# Editing a minibinder against a TlpA family disulfide reductase

The surface covered by the binder took in strands, helices and loops of a TlpA family protein disulfide reductase from a Chloroflexota bacterium. The binder was a 70-residue minibinder with six strands. All structures and binding changes here were computed predictions, not experimental observations.

Target sequence: MAGDALSIDFRQSKTVLVFWAAWCGPCRQEQPGLNALAAKYADQGIRFVGVDLLDHDRALARAFVAEFKVSYPSLYDDAGSLAAAYQIDSPPSFVLVDQRGVVVNRYPGEASQAKLENLVQTLATSSGAATASP

Starting binder: GKYHVTLSDGVNSYEFDLDIDGDNARLIDAPGDDVYYEPLDDGDNVLQLFAFKDPKTKKEYVVTTTMKKQ

Predicted starting complex, target first:
Amino acid sequence: MAGDALSIDFRQSKTVLVFWAAWCGPCRQEQPGLNALAAKYADQGIRFVGVDLLDHDRALARAFVAEFKVSYPSLYDDAGSLAAAYQIDSPPSFVLVDQRGVVVNRYPGEASQAKLENLVQTLATSSGAATASP
Amino acid sequence: GKYHVTLSDGVNSYEFDLDIDGDNARLIDAPGDDVYYEPLDDGDNVLQLFAFKDPKTKKEYVVTTTMKKQ
Repeated sequence: MAGDALSIDFRQSKTVLVFWAAWCGPCRQEQPGLNALAAKYADQGIRFVGVDLLDHDRALARAFVAEFKVSYPSLYDDAGSLAAAYQIDSPPSFVLVDQRGVVVNRYPGEASQAKLENLVQTLATSSGAATASP
Repeated sequence: GKYHVTLSDGVNSYEFDLDIDGDNARLIDAPGDDVYYEPLDDGDNVLQLFAFKDPKTKKEYVVTTTMKKQ
């Protein structure tokens, strides 16, 4: 009859979405640096979430997570619907989300560690657009 | 199973129904056309993601939440 009820307050963490695939060479090369950034910025309210693209075998995706000891959870975008909605053509790609759940930046393609940190640092220091005076 | 989900930022509220069937999830009556959810089982937690666009403001939202398994 009625399903379970869920209430989610999404004024939470700023989020870095990492679009990846197990077959993606640059994703594999970048993963240790992404683990380090996730750890470095955790105390600044930054959450990392992976989105696995274009893998038709979830066992391969789980093997990637185990191999690189990915420190943050991932979702499977099996149908490619999330990727299509944000015009993510290929991994790696990054989507930056502020503490109000709003997408504030996108970065398609592989990025140097310095570029990735700049994206994350910029997100970490953003105050949001509509802050009222105290 | 089926869930009635309410997402809120304290000012705006979005409601939709979610149907989880094994590793698959489908939105029912979601606001906007582009909402996705794929559960991740990492032992103690279930990760959920909701992606949608507010049809009036055109702002794009991504909401992630982690729930502990019981």

Each design was made from the best one so far, called the reference. Edits always refer to the binder. The first reference was the starting sequence, which could not be placed reliably on the target.

## The binder's sheet

Calculations indicated that Ala51Leu/Phe52Asp disfavored complex formation. These neighbors on strand 5 gained bulk at one position and traded an aromatic ring for a charge at the other. Neither version docked convincingly, so contacts could not explain the decline.

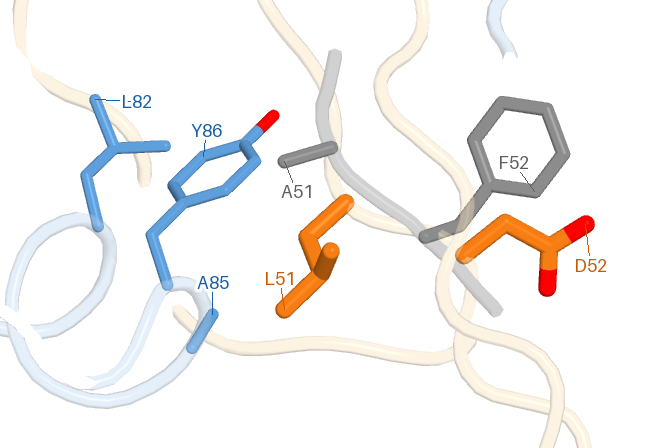
Ala51Leu/Phe52Asp with target Leu82, Ala85 and Tyr86, showing old side chains in gray, new ones in orange and target residues in blue. Dashes in these pictures mark polar contacts in a single prediction; a bond that most other predictions lack is treated as absent in the text.

For the Tyr36Leu/Val62Pro/Val63His/Thr64Val design, the predicted interface was worse. It changed one residue on strand 4 and three in a row on strand 6, and its placement remained uncertain. Proline lacks the backbone NH used in strand pairing, which made it a plausible culprit.

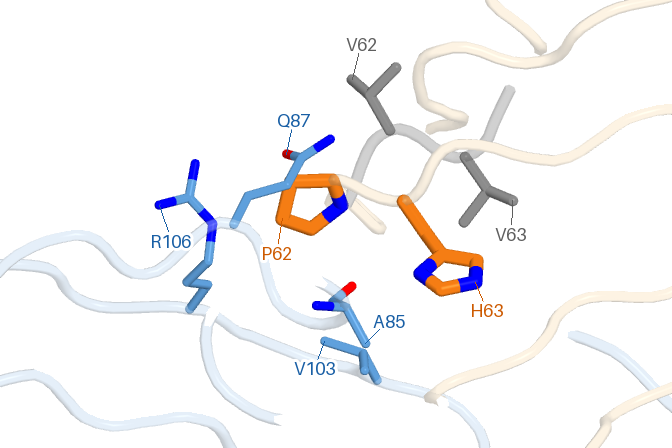
Val62Pro/Val63His with target Ala85, Gln87, Val103 and Arg106, the old binder overlaid on the new pose.

Applied to the starting binder, Asn24Asp/Tyr61Trp was predicted to be detrimental to binding. Strand 3 gained a negative charge, and strand 6 exchanged a phenol for a larger indole. No dependable binding mode emerged to show which mattered.

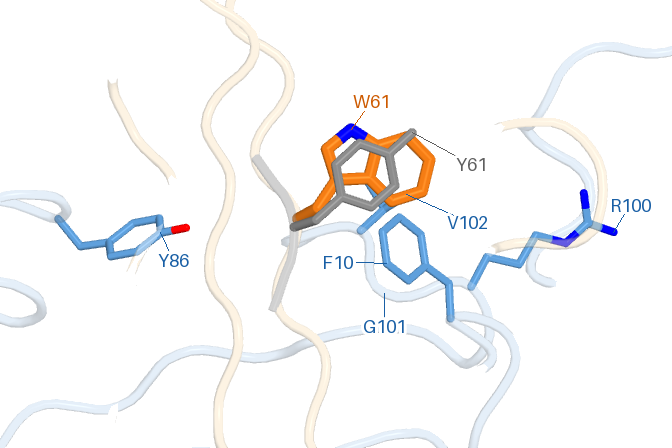
Tyr61Trp with target Phe10, Tyr86, Arg100, Gly101 and Val102.

Against the reference, Thr6Phe/Ser8Leu/Leu49Ala was predicted to give a poorer binder. Two small polar residues on strand 1 became large and hydrophobic, while strand 5 lost most of a leucine side chain. The added nonpolar surface did not settle the binder on the target.

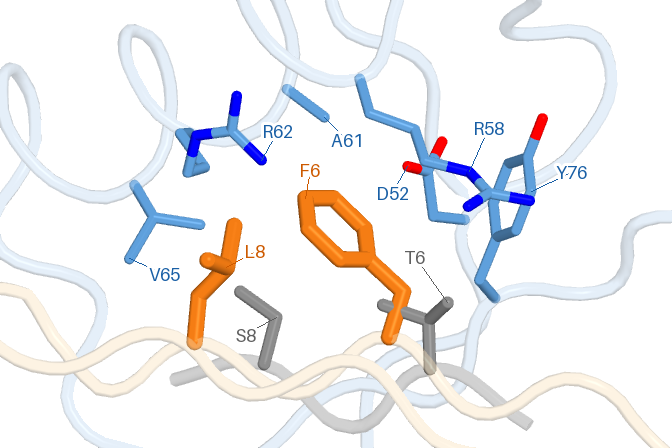
Thr6Phe/Ser8Leu with target Asp52, Arg58, Ala61, Arg62, Val65 and Tyr76, the old binder overlaid on the new pose.

With Lys2Arg/Asp9Ser/Phe52Met/Glu60Asp, contact with the target was expected to weaken. The edits on strands 1 and 6 preserved charge, the loop at position 9 lost an acid, and strand 5 again lost its Phe52 ring. The pose was too uncertain to separate these effects.

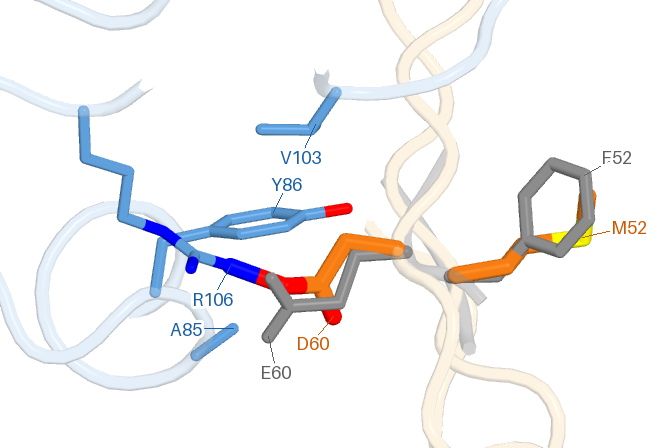
Glu60Asp/Phe52Met with target Ala85, Tyr86, Val103 and Arg106.

## Strands 1, 4, 5 and 6

Calculations indicated that Tyr3Phe/Asp34Ala was roughly neutral toward complex formation. Removing a hydroxyl from strand 1 and a carboxylate from strand 4 left the binder without a defined pose, so the design said little about either group.

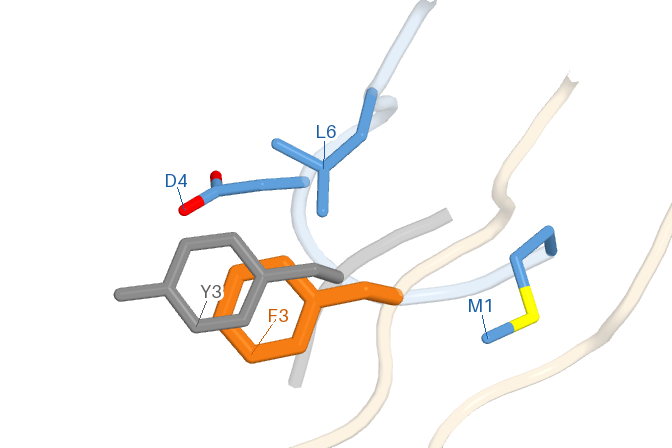
Tyr3Phe with target Met1, Asp4 and Leu6.

The Tyr36Thr/Leu47Gln/Glu60Phe/Thr66Tyr design was predicted to bind worse. It added aromatic rings to strand 6, removed one from strand 4 and made position 47 on strand 5 polar. There were no trustworthy contacts to interpret.

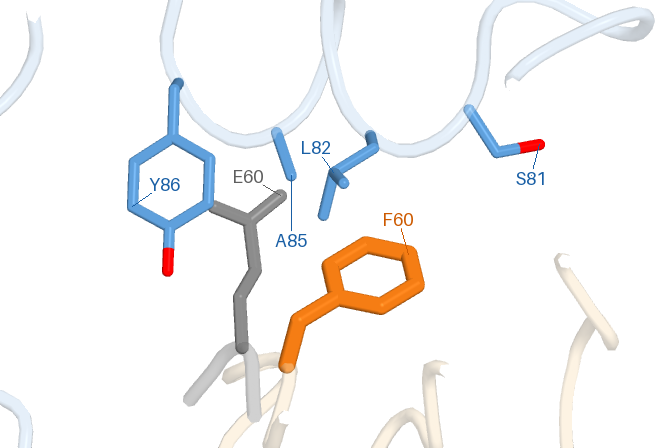
Glu60Phe with target Ser81, Leu82, Ala85 and Tyr86, the old binder overlaid on the new pose.

Tyr36Lys/Leu47Ile/Leu49Ser/Phe50Val was predicted to harm binding. Strand 4 gained a charge and strand 5 lost hydrophobic bulk, with docking still unresolved. Every design that replaced Tyr36 or Leu49 had now fared worse, although always with other edits present.

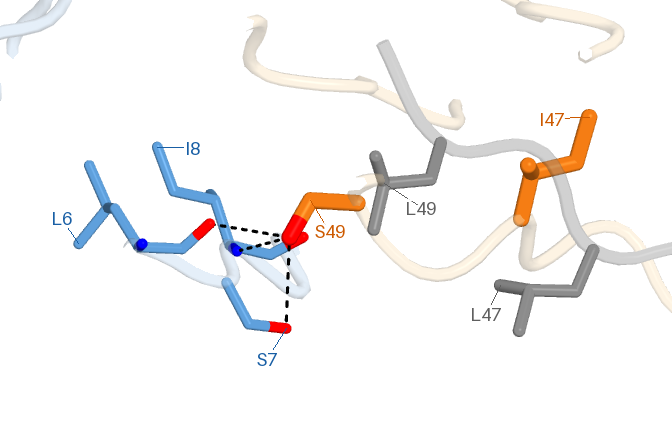
Leu49Ser/Leu47Ile with target Leu6, Ser7 and Ile8, the old binder overlaid on the new pose.

Against the reference, Asp23Trp/Glu60Tyr was predicted to leave binding about the same. Two acids, in a loop and on strand 6, became aromatics without producing a credible pose. Losing Glu60 was evidently tolerable in this combination.

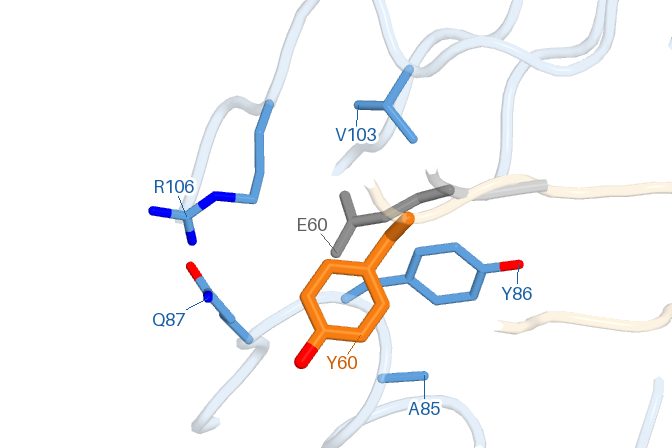
Glu60Tyr with target Ala85, Tyr86, Gln87, Val103 and Arg106.

With Gln48Glu/Tyr61Glu, contact with the target was expected to weaken. Strands 5 and 6 each gained a negative charge, and the placement stayed ambiguous. Both tryptophan and glutamate at position 61 had now appeared in poorer designs, hinting that tyrosine suited it.

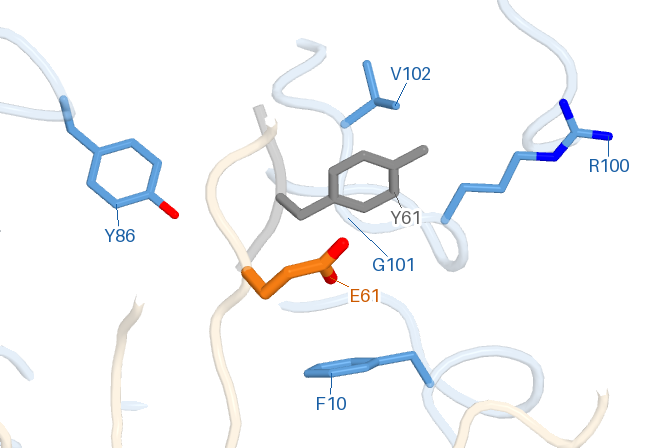
Tyr61Glu with target Phe10, Tyr86, Arg100, Gly101 and Val102.

## Binder positions 7 and 64 and the neighboring strands

Calculations indicated that Leu7Phe/Thr64Ile favored complex formation, and this design became the reference. The binder now had a well-defined pose. On strand 1, Phe7 rested against target Phe10. On strand 6, Ile64 packed against target Thr15, Arg47 and Val49, while its backbone hydrogen-bonded to target Gln12 and Arg47.

Phenylalanine offered ring-to-ring packing, and isoleucine kept threonine's strand-friendly branching while replacing its hydroxyl with nonpolar bulk. Either or both could have anchored the pose.

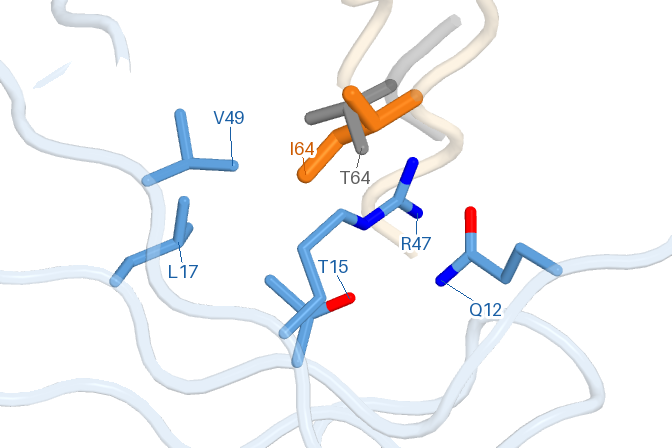
Thr64Ile with target Gln12, Thr15, Leu17, Arg47 and Val49.

For the Lys2Leu/Phe7Asp design, the predicted interface was worse, and the defined pose disappeared. Binder Lys2 had only grazed target Asp4 and Ala5, whereas Phe7 had packed against target Phe10. Putting a small, charged side chain in place of that ring seemed the likelier cause.

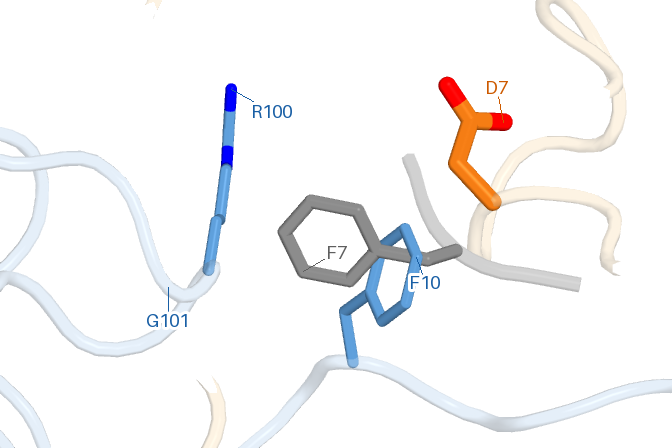
Phe7Asp with target Phe10, Arg100 and Gly101.

Lys2Gln/His4Asn/Glu60Arg/Val62Ala was predicted to benefit binding, and all four edits were carried forward. Binder Gln2 remained at the fringe. Asn4 kept the backbone pairing that His4 had made with target Leu6 and extended it to target Asp4.

On strand 6, Arg60 gave up the salt bridge between Glu60 and target Arg106. It instead packed against target Ala85 and hydrogen-bonded to its backbone, while retaining the contacts with target Tyr86 and Val103. Arginine suited this arrangement chemically, with a long stem for packing and a tip that could donate to a carbonyl.

The smaller Ala62 exchanged packing on target Leu17 for Tyr86, keeping its contact with Val97 and its backbone pairing with Gly101. Binder Tyr36, Leu40 and Leu49 also lost some packing, while Tyr3 and Val35 gained some. The interface seemed to have shifted as a whole, and no single edit could take the credit.

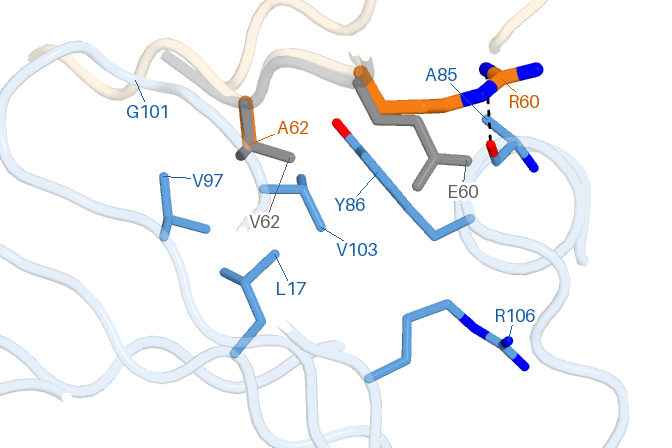
Val62Ala/Glu60Arg with target Leu17, Ala85, Tyr86, Val97, Gly101, Val103 and Arg106.

Against the new reference, Phe7Tyr/Asp9Glu was predicted to give a poorer binder, and the pose became uncertain. Binder Phe7 had packed against target Ile8 and Phe10, while Asp9, in the adjoining loop, only brushed target Arg100. A hydroxyl may have fitted badly in that nonpolar patch, though the longer acid could also have contributed.

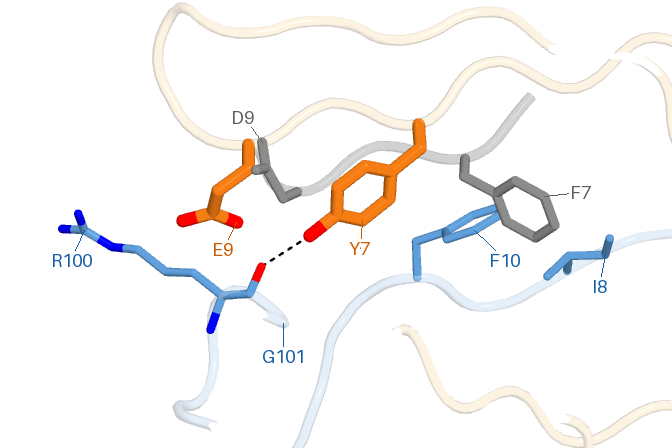
Phe7Tyr/Asp9Glu with target Ile8, Phe10, Arg100 and Gly101.

With Phe7Arg/Leu47Ser, contact with the target was expected to weaken greatly. No reliable pose survived. Binder Phe7 had covered target Ile8 and Phe10, and Leu47 on strand 5 had covered target Val49, Pro73 and Leu75. Putting a charge at one hydrophobic patch and a small polar residue at the other probably undermined both.

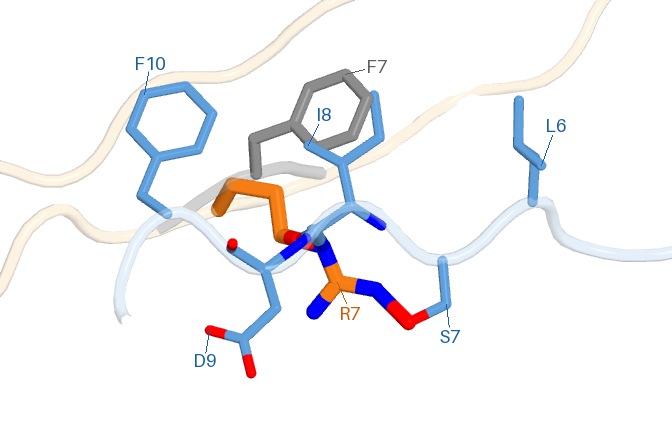
Phe7Arg with target Leu6, Ser7, Ile8, Asp9 and Phe10.

## The ends of strand 6 and the contacts along strand 4

Calculations indicated that Gln48Leu/Lys59Ile strongly favored complex formation, making this design the reference. Position 48 on strand 5 had no persistent target contact before or after. Near the start of strand 6, Lys59 had scarcely reached target Val102, but Ile59 packed against it, a natural match between branched hydrophobic side chains.

Elsewhere, binder Tyr36 gained packing on target Leu75 and hydrogen bonds to target Ser81 and the Leu82 backbone. Binder Thr6 lost its backbone pairing with target Leu6 and Ile8, and Val35 lost contact with target Leu82. Ile59 offered the most direct explanation for the gain, but Leu48 might have helped by stabilizing the binder's sheet.

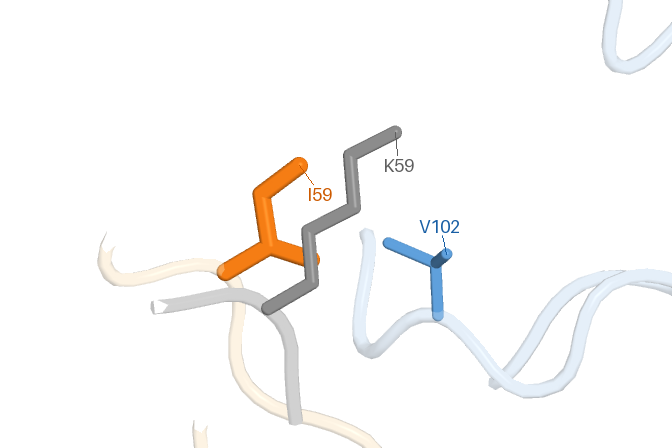
Lys59Ile with target Val102.

The Glu15Thr/Tyr37Val/Met67Phe design was predicted to bind better and replaced the reference. Position 15 on strand 2 stayed clear of the target, position 37 on strand 4 still only skimmed target Leu75, and Phe67 on strand 6 packed on target Leu6 as methionine had. Binder Ala62 picked up packing on target Tyr86, while Tyr36 lost its packing on target Leu75.

These small shifts did not clearly explain the gain. A stiffer ring against target Leu6 may have helped, as may the preference of threonine and valine for strands.

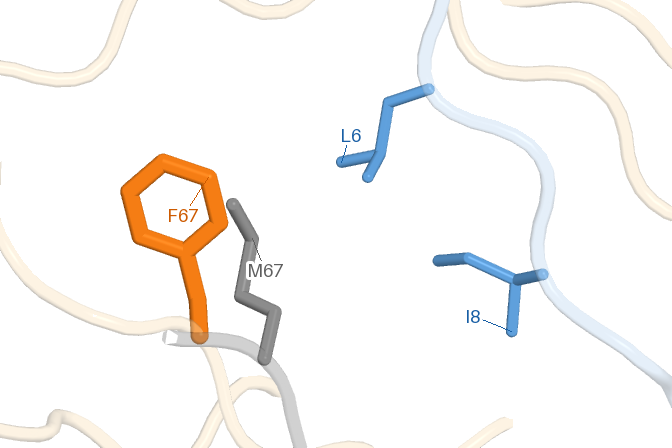
Met67Phe with target Leu6 and Ile8.

Gln2Lys/Asn4Lys/Glu38Asp/Gly43Asp was predicted to be highly detrimental to binding and was not kept. Binder Lys4 preserved the backbone pairing with target Asp4 and Leu6, Lys2 added a backbone bond to target Asp4, and loop position 43 stayed out of contact.

The clearest loss was on strand 4. Binder Glu38 had formed a salt bridge with target Arg58 and packed against target Ser74 and Leu75, but Asp38 kept only the Leu75 contact. Nearby, binder Leu40 came away from target Pro73. Aspartate was probably too short to reach the arginine, although the other edits could have shared the blame.

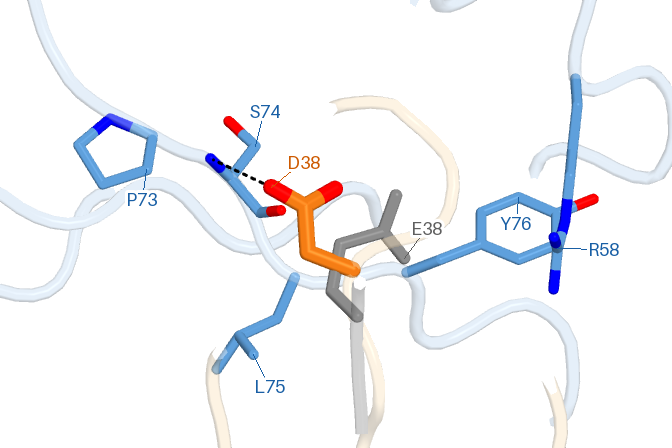
Glu38Asp with target Arg58, Pro73, Ser74, Leu75 and Tyr76.

## The complete interface

The best design was the one that added Glu15Thr/Tyr37Val/Met67Phe to the retained Leu7Phe/Thr64Ile, Lys2Gln/His4Asn/Glu60Arg/Val62Ala and Gln48Leu/Lys59Ile. It had a confidently modelled interface and was predicted to bind far better than the starting sequence.

Final binder: GQYNVTFSDGVNSYTFDLDIDGDNARLIDAPGDDVYVEPLDDGDNVLLLFAFKDPKTKIRYAVITTFKKQ

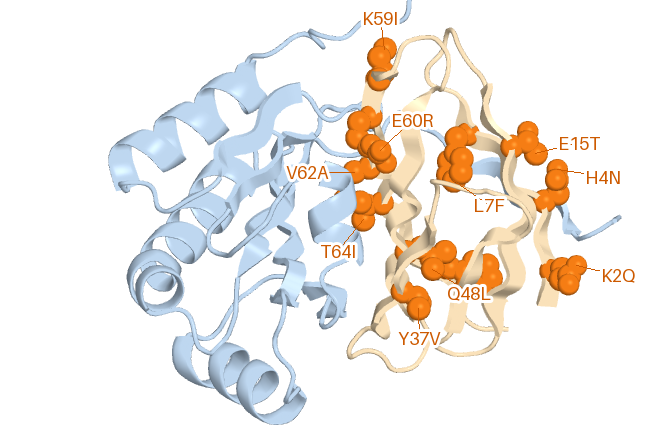
The whole final complex, with the target in pale blue, the binder in pale orange and side chains that differ from the start as orange spheres.

The predictions favored a sheet held by backbone pairing and hydrophobic packing. In the final model, binder Asn4 and Thr6 paired with the target strand containing Asp4, Leu6 and Ile8, while binder Arg60 and Ala62 paired with target Val103 and Gly101. Target Phe10 was a hub, contacted by binder Phe7, Asp9, Tyr14, Phe52, Tyr61 and Val63.

Since edits always came in groups, individual preferences remained inferences. The favored side chains were phenylalanine at binder positions 7 and 67, isoleucine at 59 and 64, and leucine at 47 and 49 over the patch around target Leu75. Near target Tyr86, the models favored a long hydrogen-bond donor at 60, tyrosine at 61 and a small residue at 62. On strand 4, they favored Tyr36 for hydrogen bonding to target Ser81 and Leu82, and a full-length glutamate at 38 to reach target Arg58.

The predictions argued against polar or charged groups at binder position 7, small or polar residues at 47 and 49, proline in the pairing stretch of strand 6, and a shorter acid at 38.